A tryptophan, the only aromatic residue in the site, sat beside a helical patch of greasy and charged side chains on the target, a bacterial DUF488 domain-containing protein. A 74-residue minibinder was set against this surface and altered one mutation at a time. All the structures and outcomes described here were computed, and none was measured in an experiment.

Target sequence: MAIQLKRVYEPPEETDGERLLVDRLWPRGVRKDAVRLSGWLKDLAPSDELRRWFAHDCSRWLVFQERYRAELGAADKALLVQELARKARNQQITLLYAAHDQNRNNAVVLKEVVEEVIQPGG

Starting binder: SEKRRLYRRYAREIYDFFERNGMDEERLRRFKRVKREGGLFAGFFWLFDEAGFSPAQEREFERLFVKLILVRRQ

Predicted starting complex, target first:
Amino acid sequence: MAIQLKRVYEPPEETDGERLLVDRLWPRGVRKDAVRLSGWLKDLAPSDELRRWFAHDCSRWLVFQERYRAELGAADKALLVQELARKARNQQITLLYAAHDQNRNNAVVLKEVVEEVIQPGG
Amino acid sequence: SEKRRLYRRYAREIYDFFERNGMDEERLRRFKRVKREGGLFAGFFWLFDEAGFSPAQEREFERLFVKLILVRRQ
């Protein structure tokens, strides 16, 4: 199945499959028992340093993508990405994020990286 | 090809930026190891993170790097 992205504040749906939070910080105002979280992939979130540097500055989006991709390429992160890719081949995955910009956030980049692993040979 | 020539030119501009802004022999040795293991971009970001640049230097690096990104994506 494809990997879906969803803001953590949107209602859960039965079709979401595994619901995985990919932010480093817990979203404000979200109750853990109401979010239907299958897991918290804190170790795949951008580093605190990268998050603070980006600070939702859209002029930094291109460089953010490449910095985050470089972080995800470290050996320990790459193994986690491969594991997530293996899960996504077998079931529906929904990556949850808090950012209000649906097009320029860490979950967008992580989805792309995982999909590249699912379809190797590009 | 024109893409490859532009890529090399823009990568050179980033090397020159680091040379102008205090790259030393120890950083160069570590950069080469990081680049070998993780690629050119990983190397450049390692240098950027190590350098402790002023805001003005950060903006110049970012501007130069965007050019390299855009060429690679063409």

From the binder's third helix, Phe41, Phe45 and Phe48 covered the target's Val63, Glu66 and Arg67, while Asp49 paired with that arginine. From the fourth, Glu58 and Glu62 formed salt bridges to target Arg60, and Glu62 also met the tryptophan, Trp53. Farther along, binder Ile69 and Leu70 rested on target Leu62, and binder Arg72 and Arg73 paired with target Glu66. Each mutant was compared with the parent, meaning the best design up to that point.

Phe65Met, in the binder's fourth helix, scored above the starting design and became the parent. The phenylalanine had lain against target Val63 and Glu66, whereas the methionine only grazed Val63. Lost contact does not explain a gain, though a flexible chain may have let its neighbours settle more comfortably.

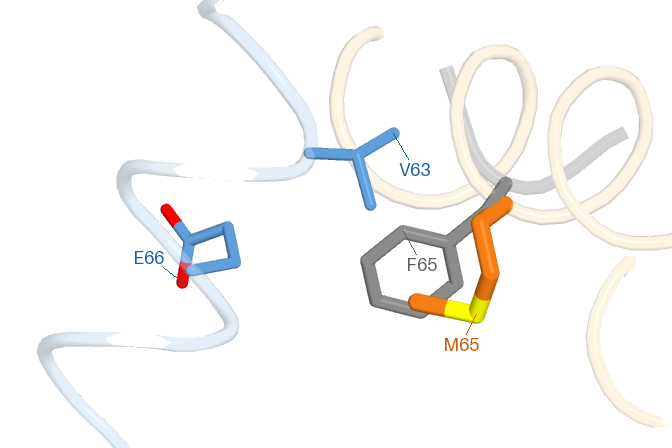
Phe65Met beside target Val63 and Glu66, with the old side chain in gray, the new one in orange and target residues in blue. Each close-up shows one of several predicted models, with close polar atoms joined by dashes; the text goes by what most predictions agree on, which may be fewer bonds.

With Phe48Asn, predicted binding was much weaker. The binder's ring had rested against target Arg67, which the short, polar asparagine hardly reached. An arginine offers a hydrocarbon stem and a flat charged tip, and an aromatic ring probably covered these far better.

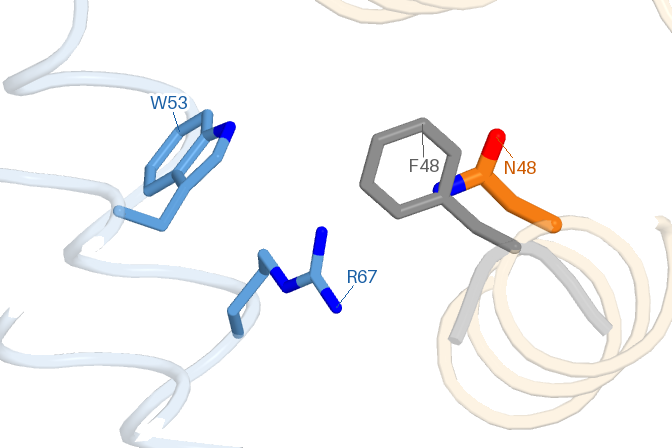
Phe48Asn, shown with target Trp53 and Arg67.

Asp49Pro scored below the parent. The binder's aspartate had formed a salt bridge with target Arg67, despite lying near the like charge of target Glu49. Proline leaned on Glu49 but gave up the bridge, a loss that may have outweighed any relief from repulsion. Proline also tends to strain helices.

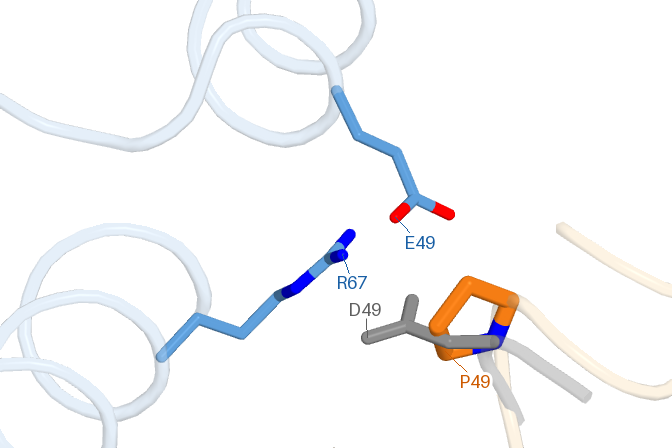
Asp49Pro near the target's Glu49 and Arg67.

Phe48Trp weakened predicted binding. The larger ring kept the contact with target Arg67 and reached target Trp53 as well, so the contacts alone do not account for the decline. Tryptophan cost less than asparagine had, suggesting that this position preferred an aromatic ring, ideally of phenylalanine's size.

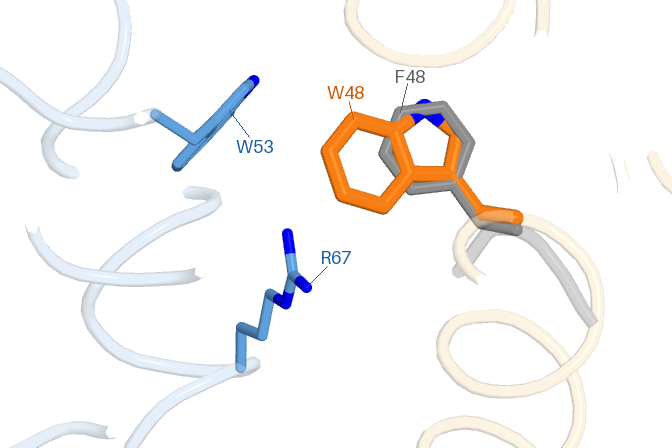
Phe48Trp alongside target Trp53 and Arg67.

The Asp49Ser mutant scored far below the parent, and it could not be placed reliably on the target. Serine is short and neutral, so it cannot replace the aspartate's salt bridge to target Arg67. That missing charge pair was a plausible cause, though it left unexplained why serine fared worse than proline.

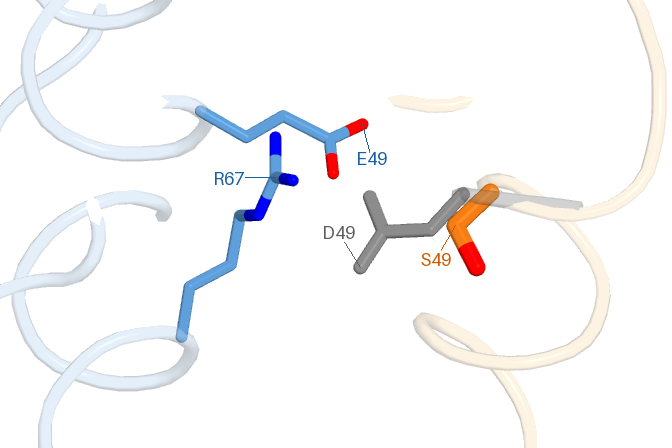
Asp49Ser laid onto the parent's pose, with target Glu49 and Arg67.

Predicted binding was far weaker after Phe45Leu. In the parent, this ring spanned target Val63, Glu66 and Arg67 in the middle of the site; the mutant had no well-defined binding position. Leucine is also hydrophobic, so the breadth and flatness of the ring probably mattered.

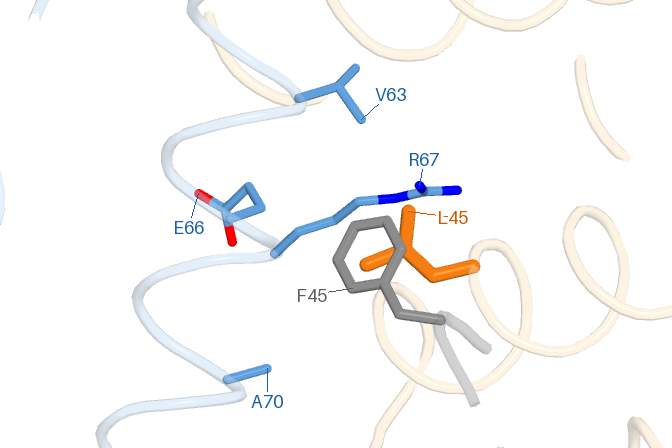
Phe45Leu among target Val63, Glu66, Arg67 and Ala70.

Glu62Lys, a charge reversal in the binder's fourth helix, scored far below the parent. The glutamate had nestled against target Trp53, hydrogen-bonded to it and paired with target Arg60. Lysine cannot accept that hydrogen bond and would bring a positive charge toward the arginine, which may be why the mutant's placement was uncertain.

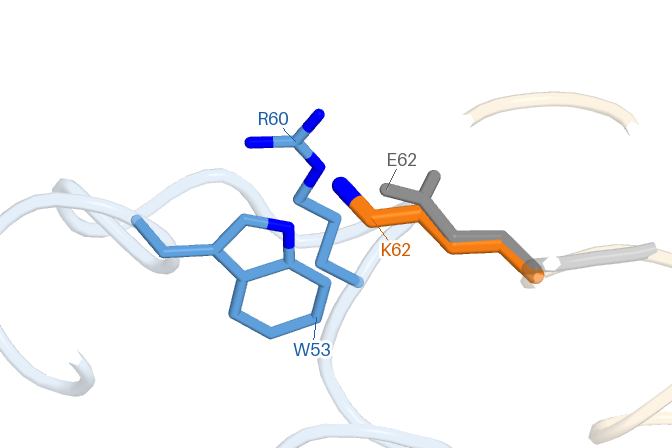
Glu62Lys superimposed on the parent's pose beside target Trp53 and Arg60.

Val66Ile gave weaker predicted binding. The binder's valine had just brushed target Leu62 and Val63, and isoleucine, one carbon larger, pressed against them. The added contact offered no clear reason for the drop, but it showed that filling space near a greasy patch does not automatically help.

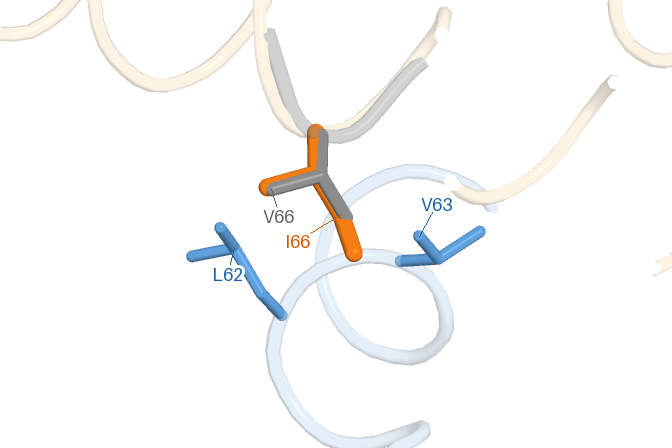
Val66Ile next to target Leu62 and Val63.

Glu62Leu scored far below the parent, with no dependable docking arrangement. Leucine might in principle lie against target Trp53, but it can supply neither the glutamate's hydrogen bond to that ring nor its salt bridge to target Arg60. The aromatic residue seemed to call for a polar partner here.

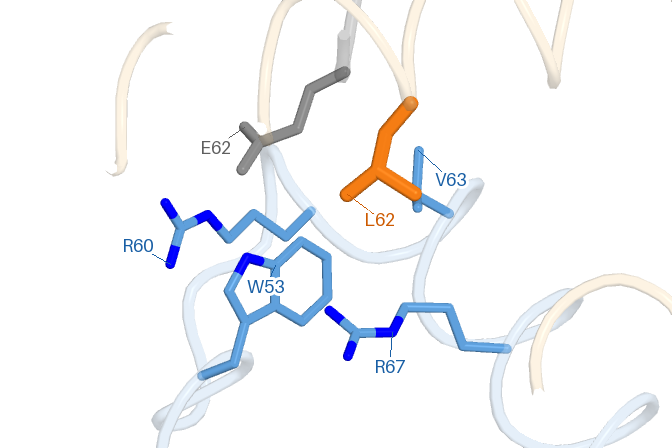
Glu62Leu laid onto the parent's pose, with target Trp53, Arg60, Val63 and Arg67.

For Phe45Asp, predicted binding was much weaker, and the geometry of the complex was left in doubt. The mutation removed the ring that had covered target Val63, Glu66 and Arg67. Although an aspartate could attract the arginine, it offers little packing surface and might be repelled by the glutamate.

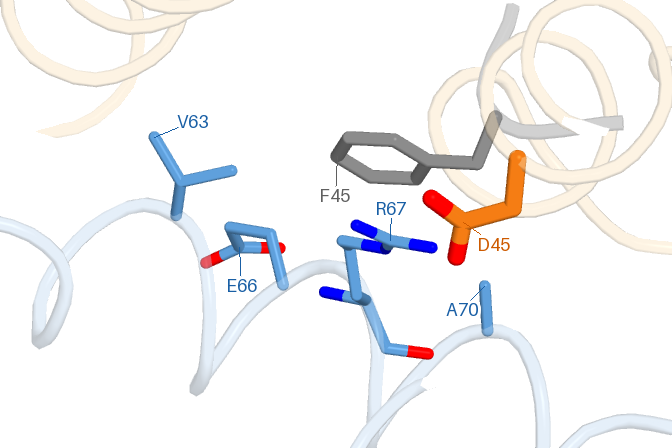
Phe45Asp overlaid on the parent's pose near target Val63, Glu66, Arg67 and Ala70.

Ala42Gly, in the binder's third helix, scored far below the parent. The alanine had made only glancing contact with target Ala70, yet without its methyl group the binder found no convincing position. Glycine makes a backbone more flexible and may have loosened the helix that presented the phenylalanines.

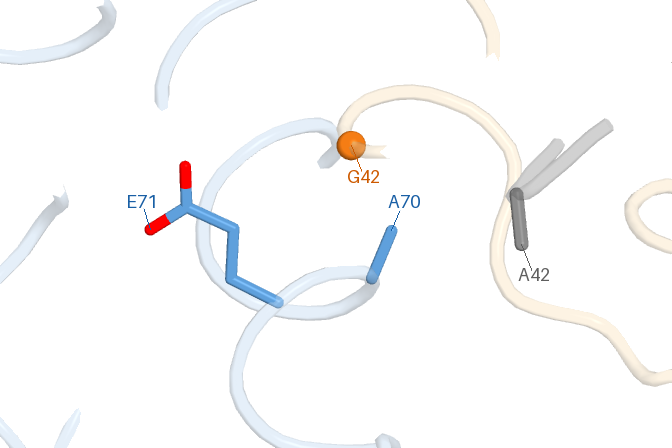
Ala42Gly placed on the parent's pose, with target Ala70 and Glu71.

Ala42Ser made predicted binding much weaker too. Serine skimmed target Ala70 as alanine had, but the binder shifted on the target. A hydroxyl may have been awkward in that space, and serine, like glycine, favors a helix less than alanine does.

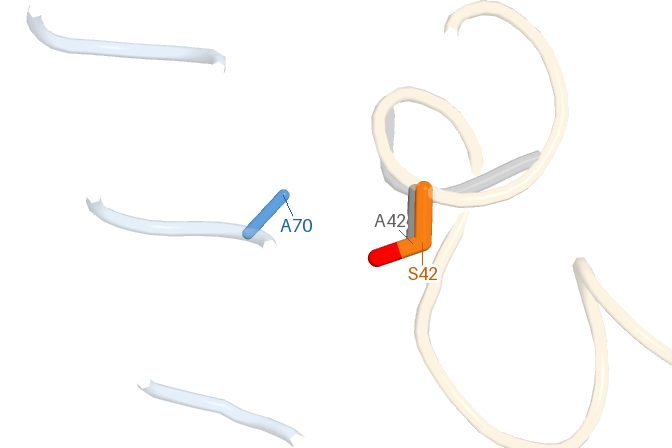
Ala42Ser beside target Ala70.

The Arg72His mutant scored below the parent. The long arginine had formed a salt bridge with target Glu66, while the shorter, mostly neutral histidine made no lasting contact with the target. Binder Arg73 also ended up near target Arg69, so repulsion between like charges may have added to the cost.

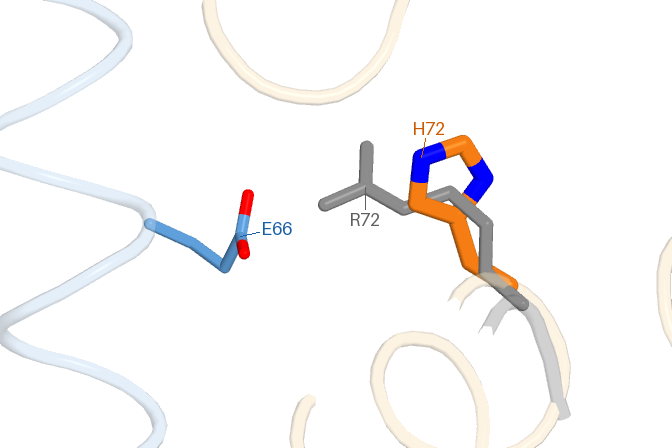
Arg72His, shown with target Glu66.

Phe41Asn came in far below the parent and yielded no trustworthy model of the complex. The binder's ring had lain along target Glu66. Even a charged residue has carbon atoms to pack against, and a small amide probably could not cover them as the ring had.

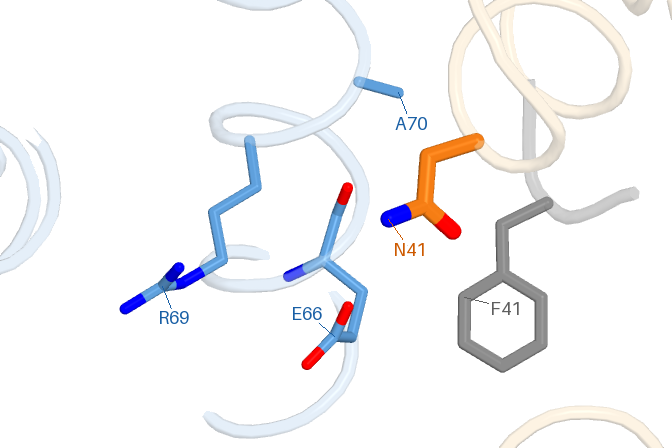
Phe41Asn laid onto the parent's pose near target Glu66, Arg69 and Ala70.

With Glu62Ile, predicted binding was far weaker and the binder's position was unresolved. Like lysine and leucine, isoleucine lacks the carboxylate that had engaged target Trp53 and Arg60 together. The shared result pointed to the loss of that group as the likely cause.

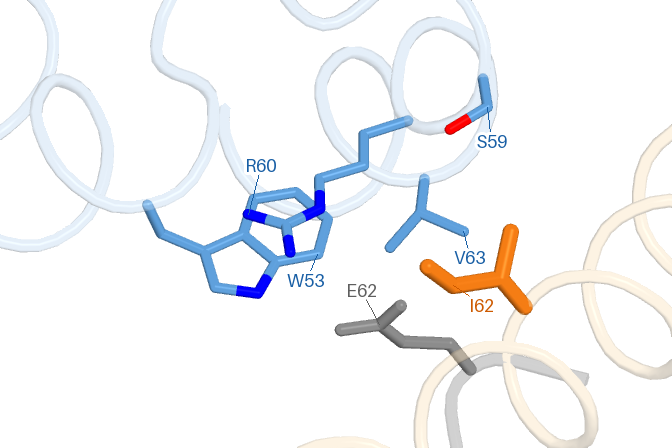
Glu62Ile among target Trp53, Ser59, Arg60 and Val63.

Ile69Lys scored far below the parent. The binder's isoleucine had fitted against target Leu62, Val63 and Glu66, and the mutant could not be docked with any certainty. Lysine could conceivably pair with the glutamate, but putting a charge against the leucine and valine probably cost more than such a pair could return.

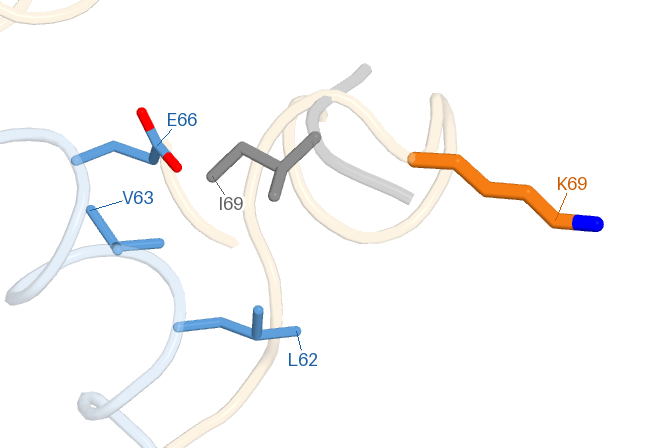
Ile69Lys superimposed on the parent's pose, with target Leu62, Val63 and Glu66.

Phe45Tyr, which added a hydroxyl to the ring, left predicted binding much weaker. The phenylalanine's seat on target Val63, Glu66 and Arg67 gave way to an uncertain arrangement. Taken with the leucine and aspartate results, this suggested a closely fitted space that suited a plain ring and had no place for a polar tip.

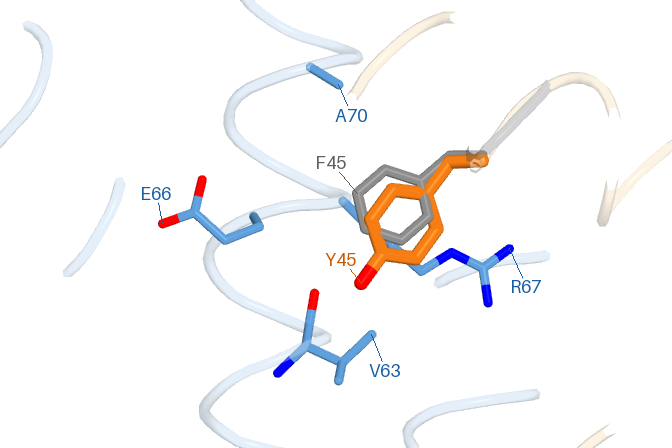
Phe45Tyr overlaid on the parent's pose beside target Val63, Glu66, Arg67 and Ala70.

Gly38Arg, in the binder's second helix, gave stronger predicted binding, and this mutant became the parent. Glycine had made no consistent contact, whereas arginine lay against Ala74 in a target loop. Elsewhere, binder Phe48 gained packing with target Trp53, and binder Glu62 with target Arg60. The arginine formed no salt bridge to the target, so the benefit may have come from its reach, a steadier helix or closer seating overall.

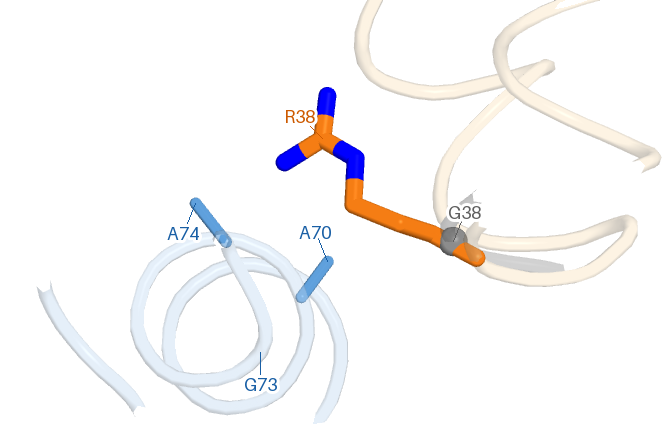
Gly38Arg near target Ala70, Gly73 and Ala74.

Asp49Ile scored far below this new parent, and no reliable binding position emerged. The binder's aspartate had been touching target Glu49 while pairing with target Arg67. Isoleucine removed the charge, as proline and serine had, supporting the idea that the salt bridge was worth its acidic neighbour.

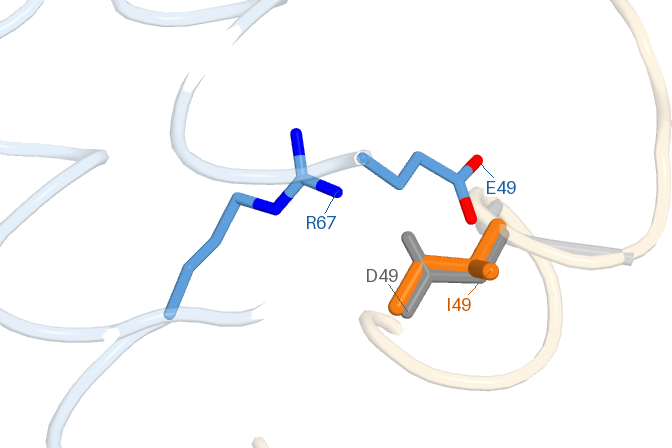
Asp49Ile laid onto the parent's pose, with target Glu49 and Arg67.

The best design overall carried Phe65Met and Gly38Arg. It scored far above the starting binder, and its interface was predicted with confidence.

Final binder: SEKRRLYRRYAREIYDFFERNGMDEERLRRFKRVKRERGLFAGFFWLFDEAGFSPAQEREFERLMVKLILVRRQ

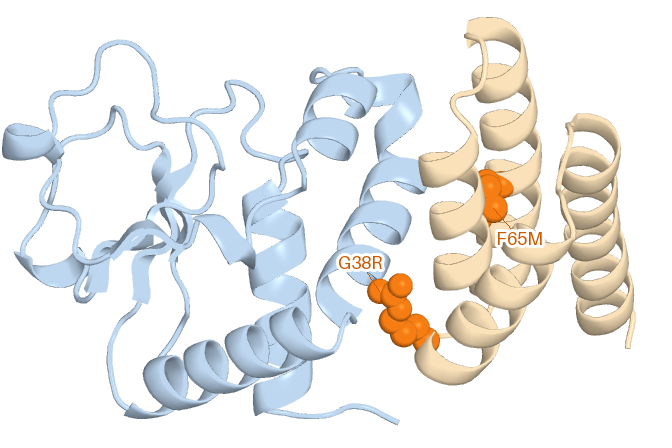
The whole final complex, with the target in pale blue, the binder in pale orange and the side chains from Gly38Arg and Phe65Met as orange spheres.

Against this target, the predictions favored a hydrophobic centre with closely matched shapes. On the binder, that meant Phe41 on target Glu66, Phe45 across target Val63, Glu66 and Arg67, and Phe48 on target Trp53 and Arg67. Binder Ile69 supplied a nonpolar partner for target Leu62 and Val63. Polar or charged replacements fared badly at all these positions, and even leucine or tyrosine at 45, or tryptophan at 48, fell short of phenylalanine.

Around that centre, the predictions favored complementary charges: binder Glu62 for target Trp53 and Arg60, binder Asp49 for target Arg67, and binder Arg72 for target Glu66. Removing or reversing these charges was disfavored. The binder's Glu58, Leu70 and Arg73 also made contacts, but their importance went untested.

Where contact was light, the predictions preferred alanine to glycine or serine at binder position 42, methionine to phenylalanine at 65, and valine to isoleucine at 66. Extra bulk paid off only at binder position 38, where an arginine extended the interface to the target's loop and left the central packing and salt bridges in place.